# Varying a nanobody against ribosome assembly factor Mrt4

Our target is the fungal ribosome assembly factor Mrt4: MPRAKRAQVVSLTKVKSKGRDGRKQTMEAIREAIDTYDHVWVFSVHNMRNQYLKQVRNEFRTSRFFFGANRVMAKALGNTAEDEVAENIHKVSEKLVGDVGLLFTNQSVEETQKWFDQFTKDDYARAGTVATYRVVITAGEVLRGYTKEPFPNNMEPQLRQLGMPTMLRQGKITIDYDYVICEEGDKLTPQQAHLLKHFWEKMAVFKIKLLACYHKSSGELVGYAEESNDETNGESNDELGDEDGDESME

Our starting binder is this nanobody: QVQLVESGGGLVQAGGSLRLSCAASGFEFFLYPMAWFRRAPGKEREFVAYISQVGSETEYTDSVKGRFTISRDHAKNTVSLQMNSLRPEDTAVYYCAKQRRSQKDDYGYWGQGTRVTVSA

Co-folded model of the target and the binder:
């Protein structure tokens, strides 16, 4: 079954791991892409969401994406000048650190950069992700948004179940003290993520950053951005799942 | 180090327009919502406009709805405030803020502000 979405998959049944065979197929696909395309981009993904990656793949449907399993990708390209499969391409392997992938494309550098600069999507943060900033709800009537809109009164029990010390006072949902939903750096619990959604706080941002481009015709690798060391949701989990495993990101 | 530098303020007659700009640096711009606040002479700083990380959601204080438009540009790391149909009560120092979510005025970083004067 063709999986047009993320690389990891068919693992509807866990035992069908793509272990050694999946890695071999990925390496062969990468080597074929080296022969087919003029540009090899190293990109990083912030806050991966399969639905948005699917949109990216659809826009670049004549191109090839590889994401996850940094060691497999690096081995496919070669890790040193002695084992590389194209001139200077081992320098691409050196950039495969963290939550990164490869995009093989014949599209121009300018068009590719323009598209990715504009393709940025926000969403509600999921439990298990890291909060990027602190969110505090002010004492008094519980309001949401900068325009301070109240909740329907029947929502008070839900807010309380999620951990807010709410009560009804004169028909209004209130708290007696400022309540911190999350601190920057917290690994969000399900309760925290639900509260952020109730308060309309879209904390998650999907973005693909183009870090560098390798030009097959010249062997040149051109850098455009530094790798981020603060991989909030971009930590590579190559060994989790099949990452090849890891292909799918969450 | 976070830096927010506002520009575009000035003197304008009532009914006129100004466009404020805020250049942001020192942080990963697209991760954070941004806002504009203003402080009128003798008053406390008040919320004016908000924009989400990707620009998909905006909010405005009631007194500026329909007249002000907030926008952002990820390629230039800038936030802008287009102010139309200006009134004398819009006279204030306008501040760009990097959002550190709070329903209080506890925003983590502020620029030095740009002055807007609207004459009758």
């Amino acid at each position: 079954m063709p999986r047009a979405k993320r690389a990891q998959v068919v693992s509807l049944t866990k035992v069908k791991s793509k272990g050694r065979d999946g890695r071999k197929q990925t390496m062969e696909a990468i080597r074929e892409a080296i022969d087919t395309y003029d540009h090899v981009w190293v990109f990083s993904v912030h806050n991966m969401r399969n639905q948005y990656l699917k949109q990216v793949r659809n826009e670049f449907r004549t191109s090839r994406f590889f994401f996850g399993a940094n060691r497999v990708m690096a081995k496919a390209l070669g890790n040193t000048a002695e084992d590389e499969v194209a001139e200077n391409i081992h320098k691409v392997s050196e950039k495969l650190v963290g939550d990164v992938g490869l995009l093989f494309t014949n599209q121009s550098v300018e068009e590719t950069q323009k598209w990715f600069d504009q393709f940025t999507k926000d969403d509600y943060a999921r439990a298990g992700t890291v909060a990027t900033y602190r969110v505090v709800i002010t004492a008094g009537e519980v309001l949401r948004g900068y325009t301070k809109e109240p909740f329907p009164n029947n929502m008070e029990p839900q807010l309380r179940q999620l951990g807010m010390p709410t009560m009804l006072r004169q028909g209004k949902i209130t708290i007696d003290y400022d309540y911190v939903i999350c601190e920057e750096g917290d690994k969000l619990t399900p309760q925290q993520a639900h509260l952020l959604k109730h308060f309309w706080e879209k904390m998650a941002v999907f973005k693909i950053k183009l870090l560098a481009c390798y030009h097959k015709s010249s062997g040149e690798l051109v850098g455009y951005a530094e790798e981020s060391n603060d991989e909030t949701n971009g930590e590579s989990n190559d060994e989790l799942g099949d990452e090849d495993g890891d292909e799918s990101m969450e | 180090q976070v830096q927010l530098v506002e520009s575009g303020g000035g003197l304008v007659q009532a009914g006129g327009s100004l466009r404020l700009s805020c250049a942001a640096s020192g942080f990963e711009f697209f991760l954070y919502p941004m806002a504009w606040f203003r402080r009128a002479p003798g008053k406390e700083r008040e919320f004016v406009a908000y924009i989400s990380q990707v620009g998909s959601e905006t909010e405005y204080t009631d007194s500026v709805k329909g007249r002000f438009t907030i926008s952002r540009d990820h390629a230039k790391n800038t936030v802008s405030l287009q102010m139309n149909s200006l009134r004398p009560e819009d006279t204030a120092v306008y501040y760009c803020a990097k959002q550190r979510r709070s329903q209080k005025d506890d925003y983590g970083y502020w620029g030095q502000g740009t002055r807007v004067t609207v004459s009758a």

The site is built mostly from strands and loops. The binder's CDR1 loop lies by target His46, Val205 and Lys209, CDR2 covers Thr120 to Asp122, and CDR3 follows the stretch from Tyr133 to Thr138. Numbering runs sequentially along each chain, without an antibody scheme.

All structures and outcomes here are computed rather than measured, so read every effect on binding as a prediction. Each step modifies the working design, the best sequence so far.

## Step 1: E28Q

We begin in CDR1 with E28Q, which ranks lower than the start. Binder Glu28 forms a salt bridge with target Lys209. Glutamine keeps the size but drops the charge, and the variant cannot be placed reliably, which suggests that the charge matters.

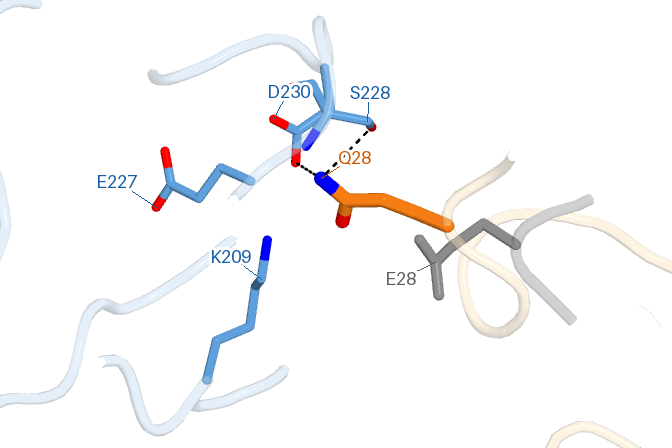
E28Q is shown with the old side chain in gray, the new one in orange, and target residues, including Lys209 and Glu227, in blue. In every panel, a dashed line is a polar contact in that particular model; some don't hold up in repeat predictions, and the text doesn't count them.

## Step 2: R101S and K104G

Together, the CDR3 mutations R101S and K104G score about level with the working design, so we keep neither. Binder Arg101 lies against target Tyr133 and Val135, pairs with Glu201 and shares a backbone hydrogen bond with Arg134. Serine instead bonds through its backbone to target Tyr146. Meanwhile, binder Lys104 has a salt bridge to target Asp178, whereas glycine only grazes Thr138.

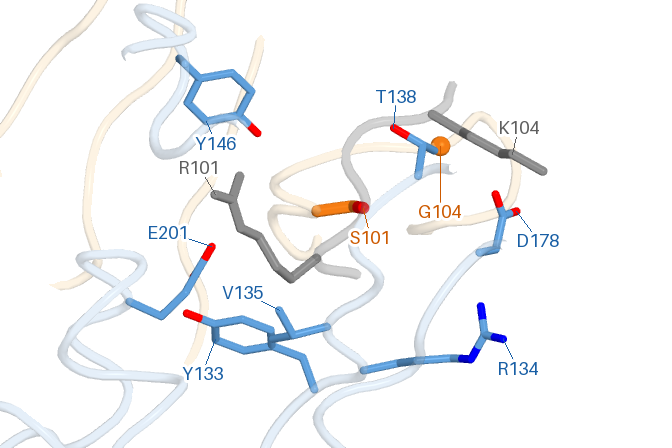
R101S and K104G appear with target Arg134, Tyr146, Asp178 and Glu201.

## Step 3: K104P

K104P is inferior by the score. The salt bridge to target Asp178 is no longer possible, and no dependable pose emerges. Proline also restricts the backbone, so both charge and CDR3 shape may be involved.

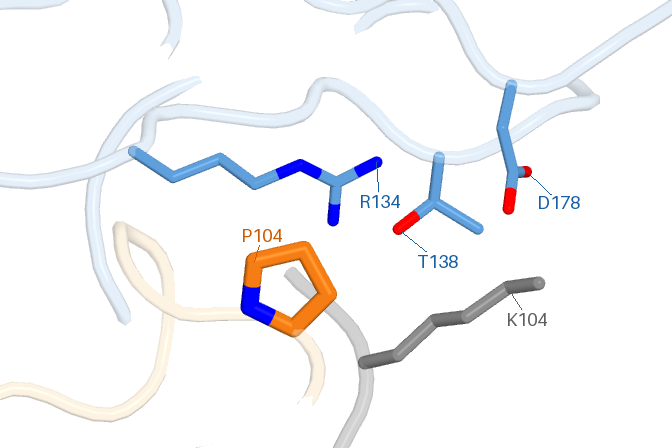
K104P is laid onto the earlier pose beside target Arg134, Thr138 and Asp178.

## Step 4: E28W

Back in CDR1, E28W scores below the working design. A bulky ring replaces the acid that pairs with target Lys209, and the binder's placement becomes uncertain. Glutamine and tryptophan are very different but both neutral, again pointing to charge.

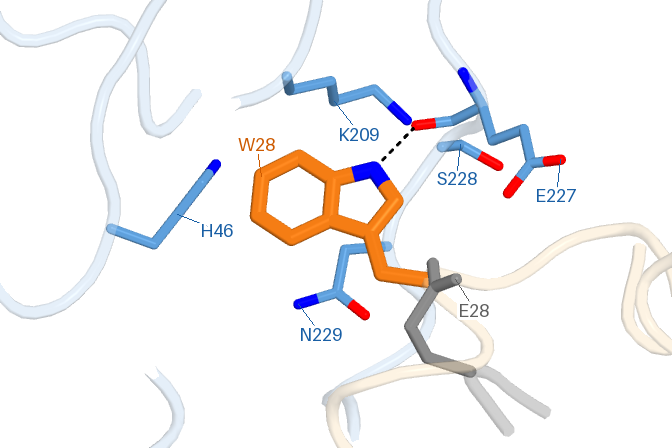
E28W is drawn near target His46, Lys209 and Glu227.

## Step 5: L31D and E59H

Combining L31D in CDR1 with E59H in CDR2 gives a variant that ranks lower. Binder Leu31 only brushes target Thr132 and Tyr133, as binder Glu59 does target Tyr146 and Thr147. With no trustworthy new pose, those faint contacts do not explain the result.

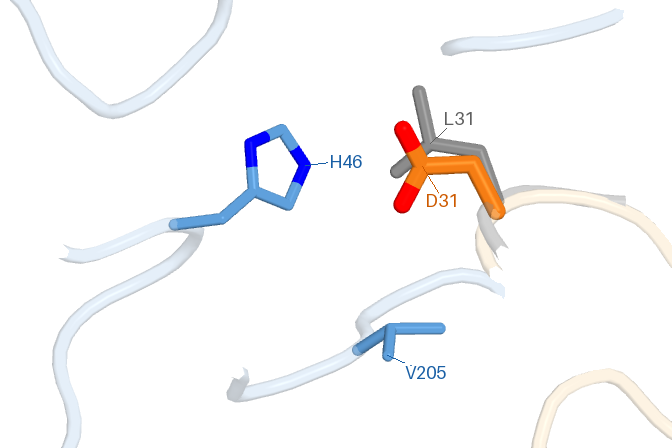
L31D is overlaid on the earlier pose with target His46 and Val205.

## Step 6: Y107V

Y107V, in CDR3, leaves the ranking essentially unchanged. The tyrosine skims target Tyr146, while valine has no lasting contact. Binder Glu59 and Gln99 gain contacts with that same target residue, perhaps compensating. The start remains our working design.

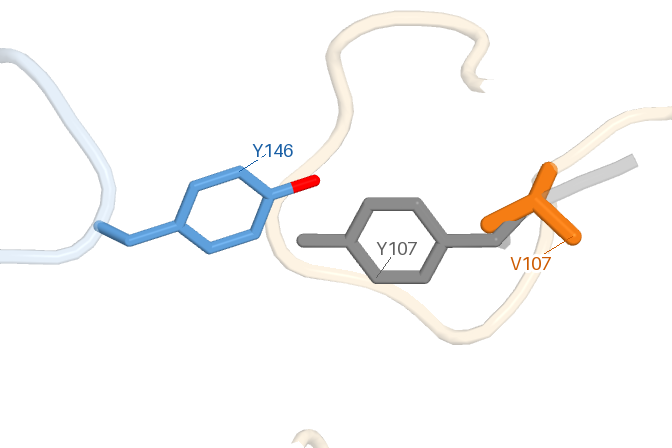
Y107V is shown beside target Tyr146.

## Step 7: Q103G

Next is Q103G in CDR3, which scores below the working design. Binder Gln103 rests on target Ile137 and hydrogen-bonds to the backbone of Thr138 and Leu143. Glycine removes the side chain and may loosen the loop, and the variant finds no convincing pose.

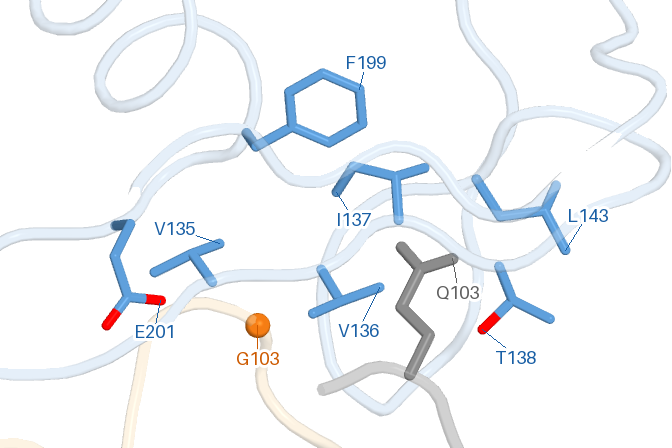
Q103G is laid onto the earlier pose near target Ile137, Thr138 and Leu143.

## Step 8: R101S

R101S on its own ranks higher and becomes the working design. Serine gives up arginine's packing and its salt bridge to target Glu201, but hydrogen-bonds to the backbone of Arg134. Binder Arg100 gains a backbone-to-backbone bond there too, so a smaller residue may let the chains align better.

Now recall step 2. Adding K104G cancels this gain, which suggests that binder Lys104 is useful.

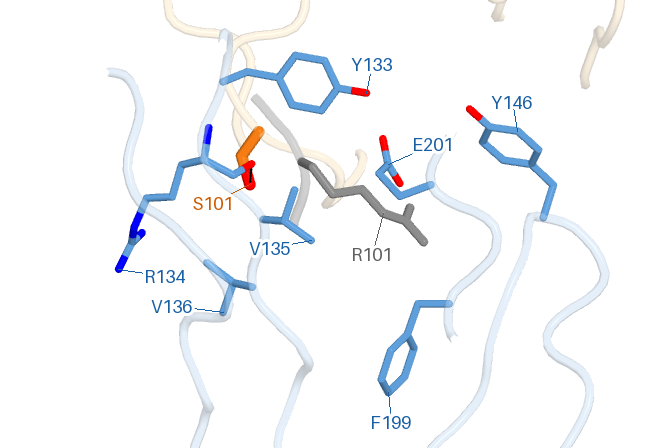
R101S appears among target Tyr133, Arg134, Val135 and Glu201.

## Step 9: V54K

With V54K in CDR2, the design ranks far lower. Binder Val54 sits against target Thr120, Lys121 and Asp122. You might expect lysine to pair with the aspartate, but no reliable pose results. It may be too long here, or be repelled by target Lys121.

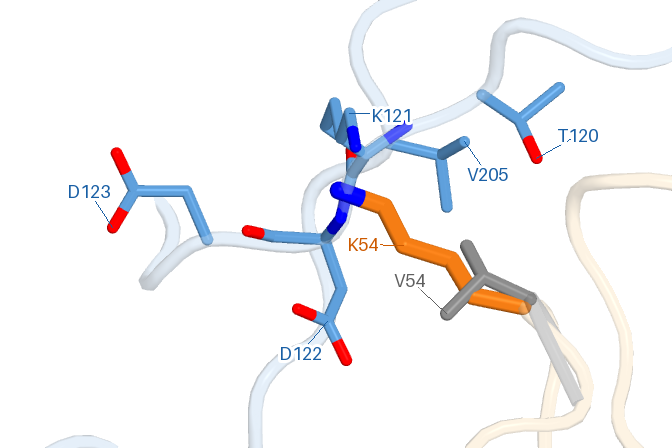
V54K is overlaid on the earlier pose with target Thr120, Lys121 and Asp122.

## Step 10: E28S, F30I and Y32F

The CDR1 combination E28S, F30I and Y32F is far inferior by the score, and its placement is unresolved. It removes the acid facing target Lys209 and the ring lying across His46, Val205, Lys207 and Lys209. Binder Tyr32 has only glancing contacts to lose. The first two mutations look likelier causes, but we cannot separate them.

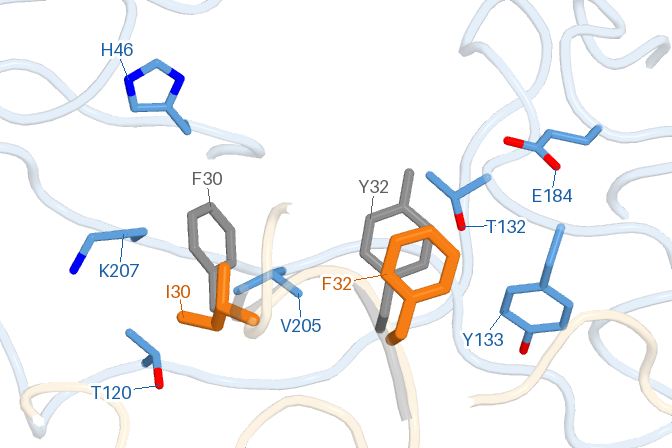
F30I and Y32F are drawn with target His46, Thr132, Val205 and Lys207.

## Step 11: V54S, R100K and Q103N

V54S in CDR2, with R100K and Q103N in CDR3, scores above the working design, and we carry all three forward. Binder Ser54 stays against target Thr120 and Lys121 and adds side-chain and backbone hydrogen bonds to Asp122. Binder Lys100 keeps the backbone bond to target Arg134, while Asn103 loses glutamine's contact, by now with target Val136.

Elsewhere, binder Ser52 bonds to target Asp122 and binder Glu57 pairs with target Lys202, though binder Gln53 and His74 each lose a contact. Hydroxyls around the target's carboxylate plausibly help, but no mutation is isolated.

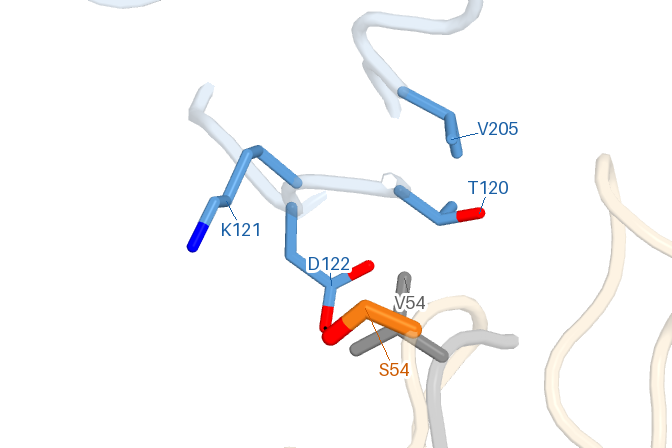
V54S is shown with target Thr120, Lys121, Asp122 and Val205.

## Step 12: P33A, Q53W and S101R

P33A, Q53W and S101R, one in each CDR, together rank far lower. In the working design, binder Pro33 rests on target Tyr133, and binder Gln53 meets target Val205 and bonds to the Lys202 backbone. The variant docks differently: its Trp53 lies by target Arg31, Glu32 and Asp35, its Ala33 has no stable contact, and its Arg101 scarcely reaches the target. Perhaps the original site cannot accommodate the added bulk.

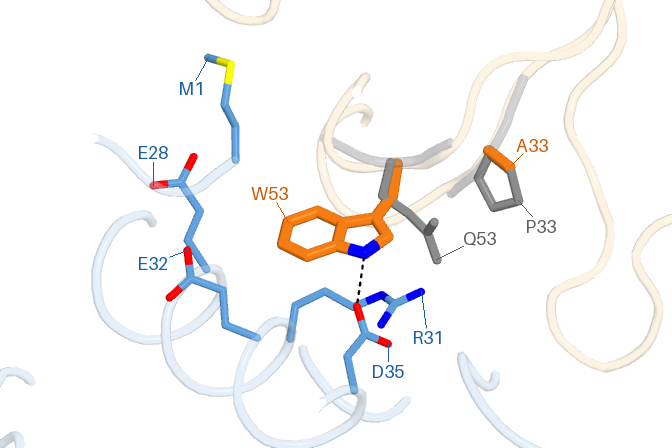
Q53W and P33A are shown with the old binder laid onto the new pose, near target Arg31, Glu32 and Asp35.

## Step 13: E57D and N103Q

E57D in CDR2 plus N103Q in CDR3 is superior by the score, and both enter the working design. The restored glutamine lies against target Ile137 and bonds through its backbone to Thr138. Binder Asp57 keeps the salt bridge to target Lys202, despite sitting near the like-charged Asp122.

Binder Gln53 and Ser54 also gain contacts with target Asp122, and framework Phe47 meets target Tyr146. Glutamine's longer reach may help, although the pair shares the credit.

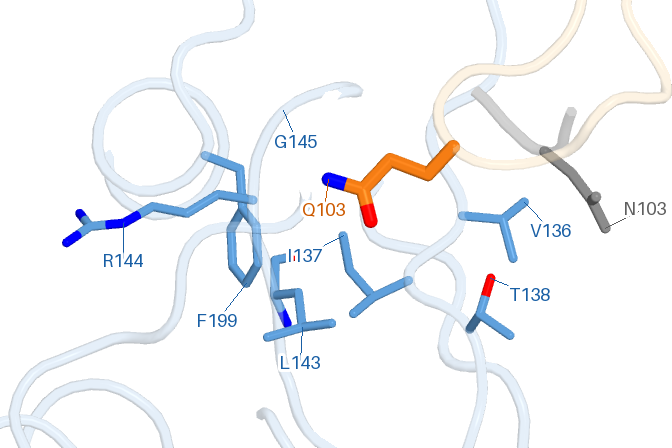
N103Q appears with target Val136, Ile137, Thr138 and Leu143.

## Step 14: L31R

L31R, in CDR1, ranks lower. Binder Leu31 now rests against target His46, whereas arginine hydrogen-bonds to it and forms a salt bridge with Glu227. However, binder Ser54 loses its packing against target Asp122, and binder Glu59 its bond to the backbone of target Thr147. Those distant losses may outweigh the local gains.

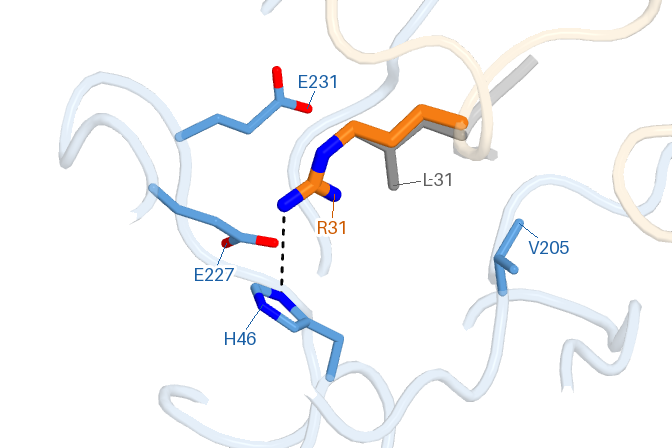
L31R is drawn with target His46, Val205 and Glu227.

## Step 15: L31F and Y50S

Pairing L31F in CDR1 with Y50S in CDR2 scores far below the working design. The positions still touch target His46 and Tyr146, respectively, but serine offers much less surface than tyrosine. The distant losses of step 14 recur, and binder Phe30 leaves target Lys209, while binder Tyr32 gains target Tyr133. These shifts do not clearly explain so large a drop.

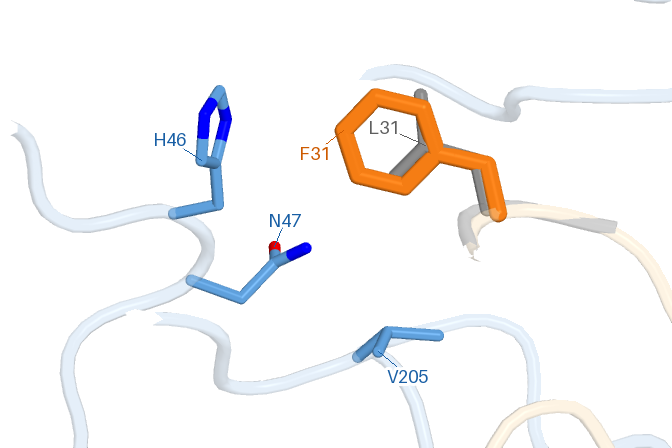
L31F is shown beside target His46, Asn47 and Val205.

## Step 16: Y32R, S52A and D57I

Y32R in CDR1, with S52A and D57I in CDR2, is inferior by the score. Binder Arg32 trades packing against target Thr132 for a salt bridge with Glu184. Alanine loses serine's hydrogen bond to target Asp122, and isoleucine loses the pairing with Lys202. Binder Gln53 and Ser54 also shed contacts, so the new bridge seems not to repay the disruption of CDR2.

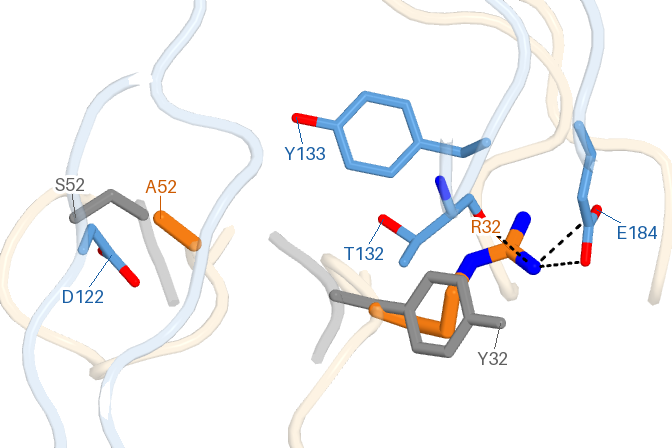
Y32R and S52A appear with target Asp122, Thr132, Tyr133 and Glu184.

## The final design: V54S, E57D, R100K and R101S

The best design overall comes from step 13: QVQLVESGGGLVQAGGSLRLSCAASGFEFFLYPMAWFRRAPGKEREFVAYISQSGSDTEYTDSVKGRFTISRDHAKNTVSLQMNSLRPEDTAVYYCAKQKSSQKDDYGYWGQGTRVTVSA

It ranks far higher than the start, and its interface is predicted with moderate confidence.

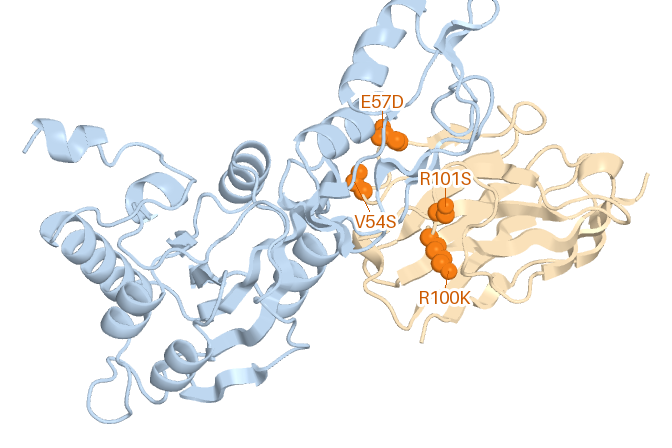
The final complex shows the target in pale blue and the binder in pale orange, with side chains that differ from the start as orange spheres.

So what does this target want from a binder? In CDR1, the predictions favor an acid at position 28 for target Lys209, an aromatic ring at 30 across His46 and Val205, and leucine at 31.

In CDR2, they favor small hydrogen-bonding residues at 52 and 54 around target Asp122, glutamine at 53 and an acid at 57 for target Lys202, and tyrosine at 50 against target Tyr146. In CDR3, they favor serine at 101 with backbone pairing to target Arg134, glutamine at 103 against target Ile137, and lysine at 104 for target Asp178. Several of these preferences rest on combined mutations and remain tentative.

The predictions argue against neutralizing binder position 28, putting large residues at 53 or 54, and replacing the side chains at 103 or 104 with glycine, or the latter with proline. They also caution against buying a new salt bridge at the expense of the contacts around target Asp122.